The target is a protein from the Rhizobium/Agrobacterium group annotated as signal recognition particle, and the sequence may cover only one domain.

Target sequence: MKPTLILAPLLMFATAVYAAPDKVSGQIAVQLGTVLAAEDFCGLTYDHKMIEAYIEKNVPADDMGFPSFLELMTSGRKAKQKRMTPSAKAAHCAQISRVAKANGFIR

Its site is a helical surface bordered by a loop, and the design set against it is a 67-residue minibinder.

Starting binder: EPPFDPNAHLRRRARELFEETGRPAEAFLEAFEEADRLAEERGLELSESFLDELLSVYQELQRLEAQ

Here is the predicted structure of the unmutated complex.
């Protein structure tokens, strides 16, 4: 058998997943990504089981685009943090703390 | 001079960066950060339609990579 046949199945796998999350899951990824990006930035420590539970509750299990989109939103928000003044950071982290508490990510 | 349109900027830059690099995730992220920064510099709040544009552009780049 020629190596060419193996390459053809690999190409099929490479084209299998290119869905974006649905709009509701996308909104969750933007909001959660902002909160996740701020964990280290604001000196917080999240309960990772609570984050997993939040995702499981609010994002359909078959939304194949959500994990990658969440990662991109988280990364994009970290770039914004580098531009914050100290006063903007204080206000931002106060808001993040309130959101994290409301969702059970911190005590 | 024409007003800055974050949605149009995002779509144009994401496509340009993808065409230059062939890397959709990096192109998307750079275009997203750029549009967000330029909007912030101009005092513009990004609207709900910007989320729609993010999702549309992300999907477009993933489709183009698969071609």
């Amino acid at each position: 058998m020629k190596p060419t046949l193996i390459l053809a199945p690999l190409l099929m796998f490479a084209t299998a997943v290119y869905a974006a999350p649905d709009k509701v899951s996308g909104q969750i990824a933007v909001q959660l990504g902002t909160v996740l990006a701020a964990e280290d930035f604001c000196g917080l420590t999240y309960d990772h089981k609570m984050i997993e539970a939040y995702i499981e509750k609010n994002v359909p299990a078959d939304d194949m685009g959500f994990p990658s989109f969440l990662e991109l939103m988280t990364s994009g928000r970290k770039a914004k943090q580098k531009r914050m003044t100290p006063s903007a950071k204080a206000a931002h982290c106060a808001q993040i703390s309130r959101v994290a508490k409301a969702n059970g990510f911190i005590r | 001079e024409p007003p800055f349109d974050p949605n149009a900027h995002l779509r144009r830059r994401a496509r340009e960066l993808f065409e230059e690099t062939g890397r959709p995730a990096e192109a998307f992220l750079e275009a997203f950060e750029e549009a967000d920064r330029l909007a912030e510099e101009r005092g513009l709040e990004l609207s709900e339609s910007f989320l729609d544009e993010l999702l549309s552009v992300y999907q477009e780049l993933q489709r183009l990579e698969a071609q």

The target offers a hydrophobic patch at F69, L72 and M73, which the binder covers with F28 and F32 from helix 2 and L55 and Y58 from helix 3. On one side, the target's basic R77, K80 and R83 face binder D36 and E40. On the other, target A20, P21, K23, G26 and Q27 meet helix 3.

All structures and outcomes here are computed by a prediction model rather than measured, and real binding may differ. Each variant is built on and compared with the template, the best design up to that point.

In terms of binding the target, L55K with Q62M is predicted to make the binder inferior to the template. L55 rests against target P21, K23, G26 and F69. The lysine keeps only F69 and forms a salt bridge with target D63, while M62 loses a faint contact with target V17 and Y18. The binder shifts and its D36 parts from target R83, suggesting that the new charge pair does not repay what is lost.

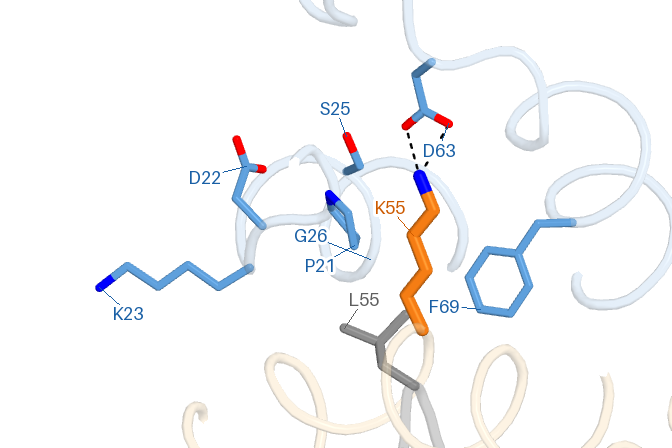
L55K beside target P21, K23, G26, D63 and F69, with the old side chain gray, the new one orange and target residues blue. Each close-up shows one of several predicted models, with close polar atoms joined by dashes; the text counts only contacts that most of the models share.

After D52P and L55F, the binder is expected to bind far more loosely. In the template, D52 pairs with target K23 and L55 lies against target G26 and F69, but the variant cannot be placed reliably. Proline removes the charge and may distort helix 3, and phenylalanine may be too bulky for the leucine's space. Either could be responsible.

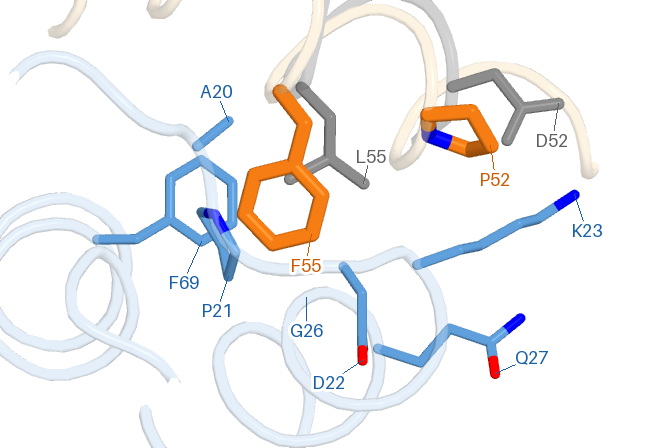
D52P and L55F, overlaid on the template's pose, near target P21, K23, G26 and F69.

If A25M and L54M are applied, predicted binding stays about flat. Both turn marginal contacts into fuller ones, M25 with target L72 and M54 with target F69 and M73, and binder L29 also reaches L72. The contacts do not explain why this extra hydrophobic coverage brings no clear benefit. Neither substitution is kept.

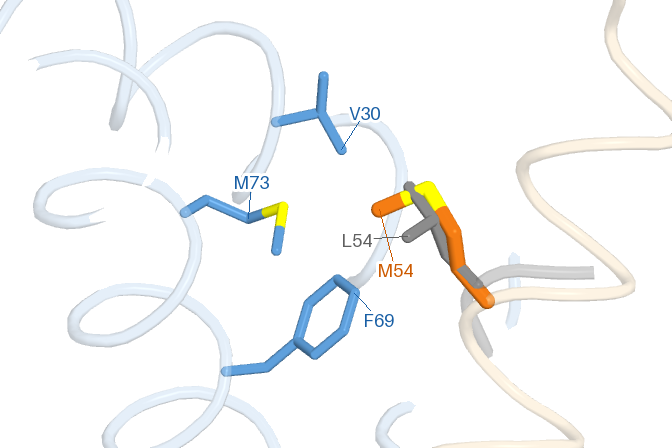
L54M with target V30, F69 and M73.

The computed binding call for F28L is a large loss. F28 lies across target F69, L72 and M73, and with leucine there the model finds no dependable binding arrangement. Since leucine is also hydrophobic and nothing else changes, the patch appears to need the size and flat face of the aromatic ring.

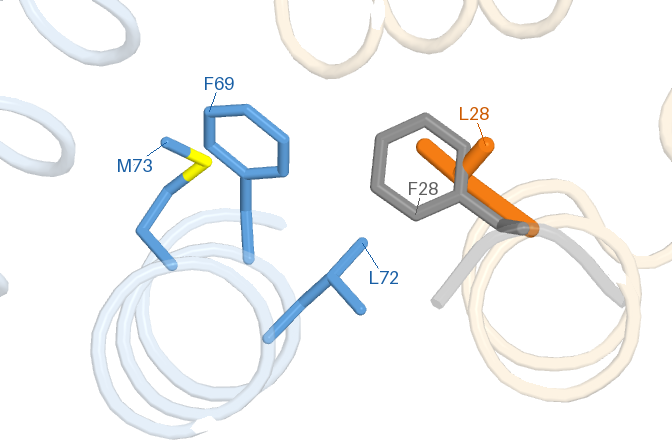
F28L with target F69, L72 and M73.

Against the target, R37G with D52E makes for a worse binder in the model. Glycine gives up the contact between R37 and target R83 and may make helix 2 less stable. E52 preserves the salt bridge to target K23 and also lies against that residue. Elsewhere, binder D36 loses its pairing with R83 and binder E33 leaves target A79. These losses along helix 2 cast suspicion on the glycine, though it is not tested alone.

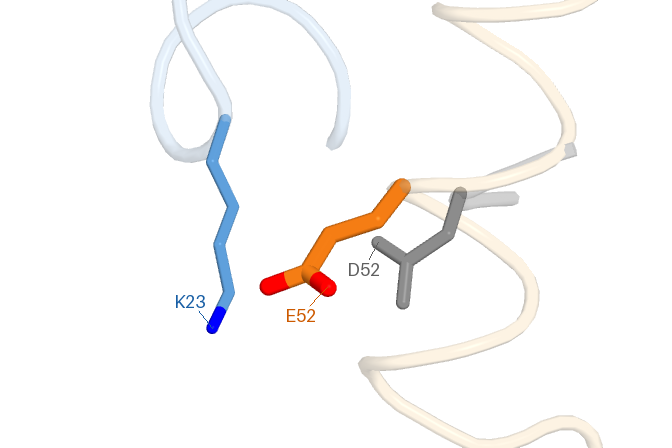
D52E beside target K23.

Predicted binding strength for the A25I and Y58M variant is far lower than for the template. Y58 spans target A20 and P21 in the loop and F69 and L72 in the patch, whereas A25 only grazes L72. The variant has no trustworthy placement. A flexible methionine may be unable to cover both surfaces as the ring does, although crowding by isoleucine is also possible.

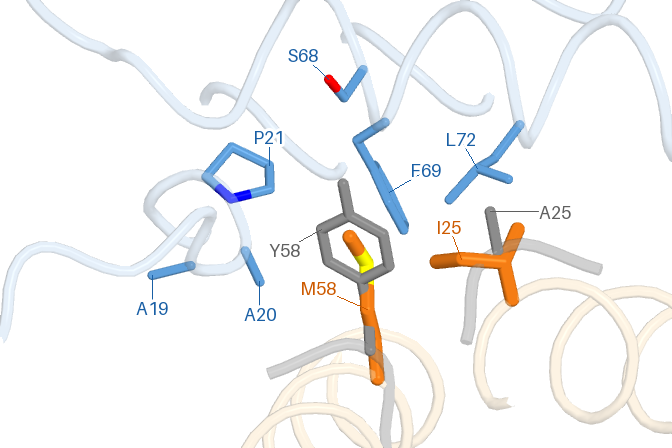
A25I and Y58M with target A20, P21, F69 and L72.

As modelled, L55I with Q59I leaves the binder inferior to the template. I55 retains target K23, G26 and F69 but loses P21, and I59 sits on target A20 as the glutamine does. Binder L51 moves from target Q27 to V30. Isoleucine branches closer to the backbone than leucine, so shape may matter at 55, but the loss of a polar group at 59 could contribute.

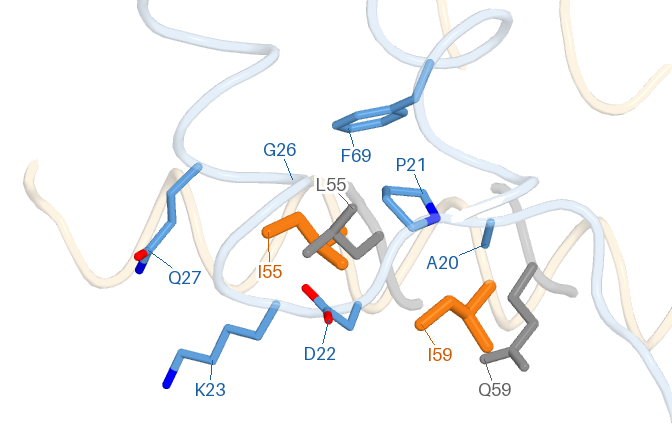
L55I and Q59I among target A20, P21, K23, G26 and F69.

With F28D and D36E, the binder is predicted to hold the target much more loosely. No reliable complex emerges. F28D replaces the ring on target F69, L72 and M73 with a charge that is costly to bury, and the F28L result suggests that losing the ring could suffice. Any effect of lengthening D36, which pairs with target R77, K80 and R83, cannot be separated out.

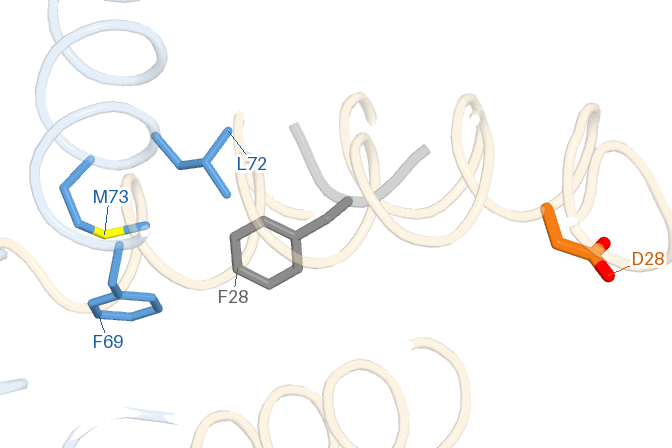
F28D, overlaid on the template's pose, with target F69, L72 and M73.

If L54R and L55A are introduced, binding is expected to fall sharply. L54 sits at the edge of target F69 and M73, so arginine would bring a positive charge near both the hydrophobic patch and target R77. Alanine would leave much of the space beside target P21, K23, G26 and F69 empty. Both readings are tentative because the variant's position on the target is uncertain.

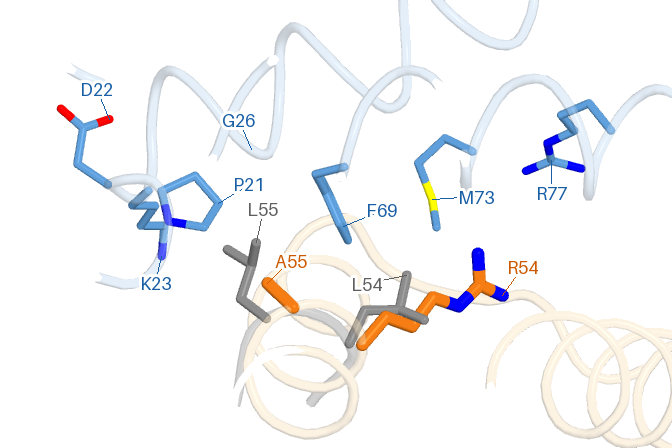
L54R and L55A with target P21, K23, G26, F69, M73 and R77.

For L44V with E48P, the predicted binding call is a gain. Neither new residue holds a lasting contact with the target: position 44 is in a binder loop, and the original E48 only brushes target Q27. Elsewhere, binder A25 settles on target L72, binder L51 trades target Q27 for V30, and binder D52 hydrogen-bonds to Q27. Proline often suits the first turn of a helix and may help seat helix 3, but valine could share the credit. Both substitutions enter the template.

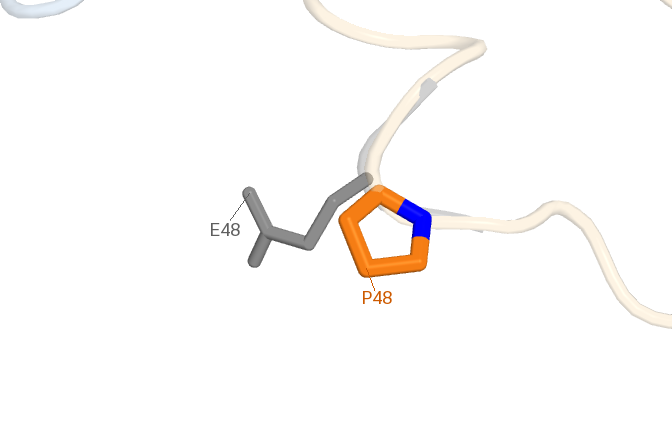
E48P, with the preceding binder superimposed on the variant's pose and no target residue near enough to draw.

E40D makes for a better binder, according to the prediction. Aspartate keeps the glutamate's salt bridges to target K80 and R83. Farther away, binder Q62 gains contact with target A20, and binder D52 loses its hydrogen bond to target Q27. The shorter acid may hold the same partners at a smaller cost in flexibility, though the contacts alone do not show this. E40D is carried forward.

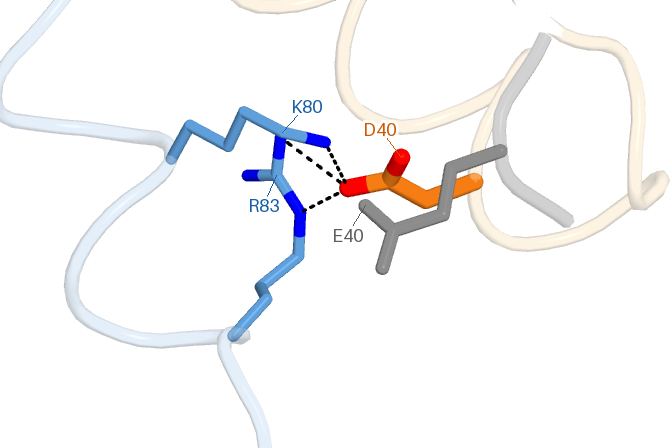
E40D with target K80 and R83.

Computed binding strength for the R37D and L55Y variant is far below the template's. D37 turns a packing contact with target R83 into a salt bridge. Y55 still touches target G26 and F69 but extends to hydrogen-bond with target D63 and the backbone of G65 and F66. The binder moves, and its L29, F32 and E33 lose target S75, G76 and A79, respectively. The new polar contacts seem to come at the price of displacing helix 2.

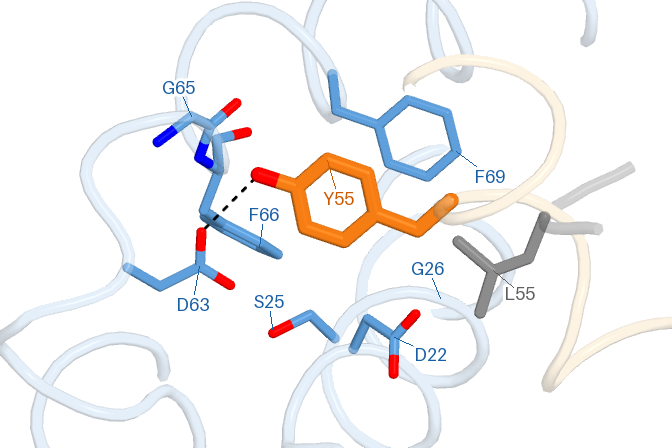
L55Y among target D22, S25, G26, D63, G65, F66 and F69.

In terms of predicted binding, E33I leaves the binder on par with the template. Glutamate rests on target A79, and isoleucine covers both A79 and G76. A nonpolar side chain suits these small residues, but the added contact apparently counts for little. The template is unchanged.

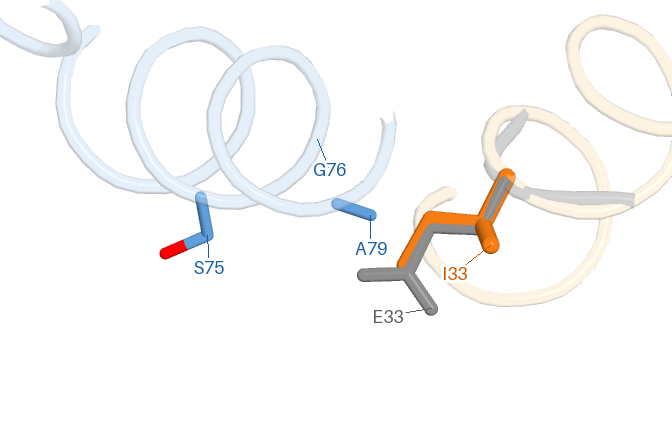
E33I with target S75, G76 and A79.

After D36I and R37E, modelled binding is far weaker. In this template, D36 forms salt bridges with target K80 and R83, whereas isoleucine merely skims target R77. Position 37 leaves R83 to pair with K80, and the binder shifts, separating its A25, L29 and F32 from target L72, S75 and G76. A plausible reading is that the acid at 36 positions helix 2 and a neighboring acid cannot stand in for it.

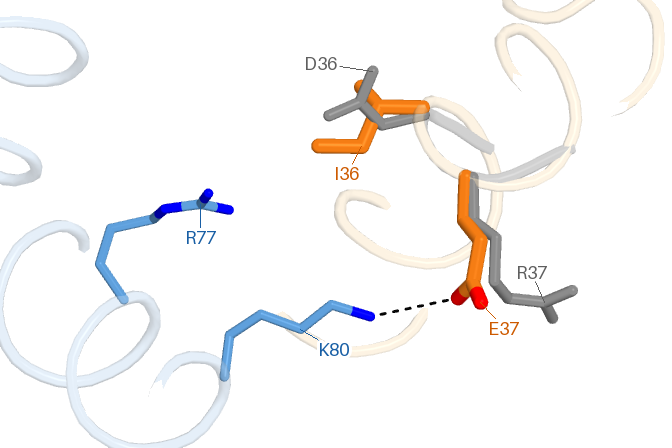
D36I and R37E near target R77 and K80, with the template superimposed on the variant's pose.

If Q59M is applied, binding is expected to stay roughly level. Q59 touches target A20 and hydrogen-bonds to the backbone of P21, while methionine makes only glancing contact with either. That hydrogen bond seems to add little, perhaps because water can replace it. The template keeps Q59.

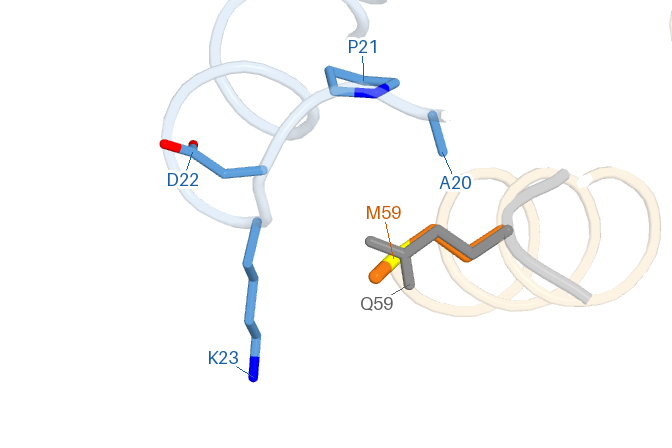
Q59M beside target A20, P21, D22 and K23.

The modelled binding call for E33I with L51D is a gain. I33 lies on target A79, as the glutamate does. D51 keeps the leucine's contact with target V30 and adds a salt bridge to target R77, which binder F32 now also touches. Because E33I alone makes little difference on this same template, the gain probably comes from L51D, by itself or in concert with I33. Both are kept.

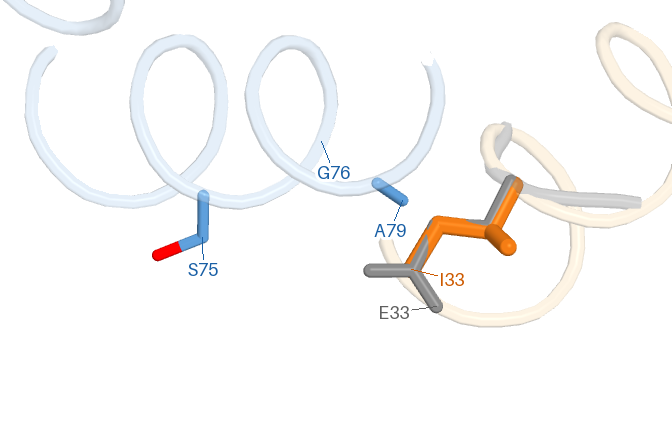
E33I near target S75, G76 and A79.

The best design overall carries E33I, E40D, L44V, E48P and L51D, and it is predicted to bind far better than the start, with a confidently modelled interface.

Final binder: EPPFDPNAHLRRRARELFEETGRPAEAFLEAFIEADRLADERGVELSPSFDDELLSVYQELQRLEAQ

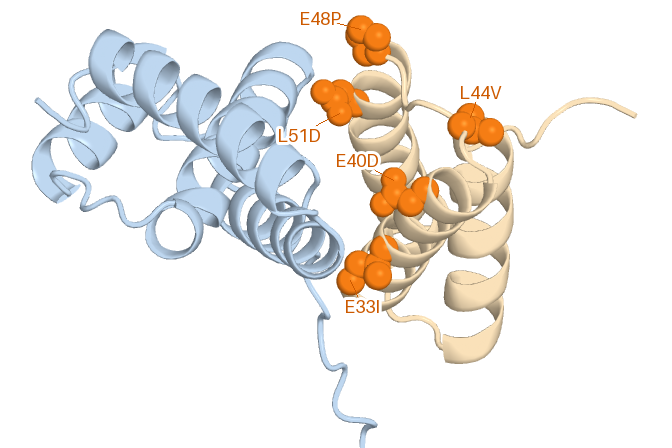
The whole final complex, with the target pale blue, the binder pale orange and side chains that differ from the start as orange spheres.

For this target, the predictions favor a closely fitted hydrophobic center with acids along its basic edge. Binder F28, F32 and Y58 lay aromatic rings over target F69, L72 and M73, with the most direct evidence for F28 and none from substitution for F32. Leucine is the preferred choice at binder position 55, since every variant replacing it fares worse, although each carries another substitution. Aspartates at binder positions 36 and 40 meet target K80 and R83, and another at 51 meets target R77. Binder V44 and P48 are favored as a pair despite lying outside the interface.

Binder positions 33 and 59 tolerate isoleucine and methionine, respectively, and 25 and 54 accept methionines together, all without clear gain. The predictions argue against shrinking or charging the hydrophobic center, removing the acid at 36, placing proline or glycine within the body of the contact helices, and adding polar contacts that pull helix 2 away from target S75, G76 and A79.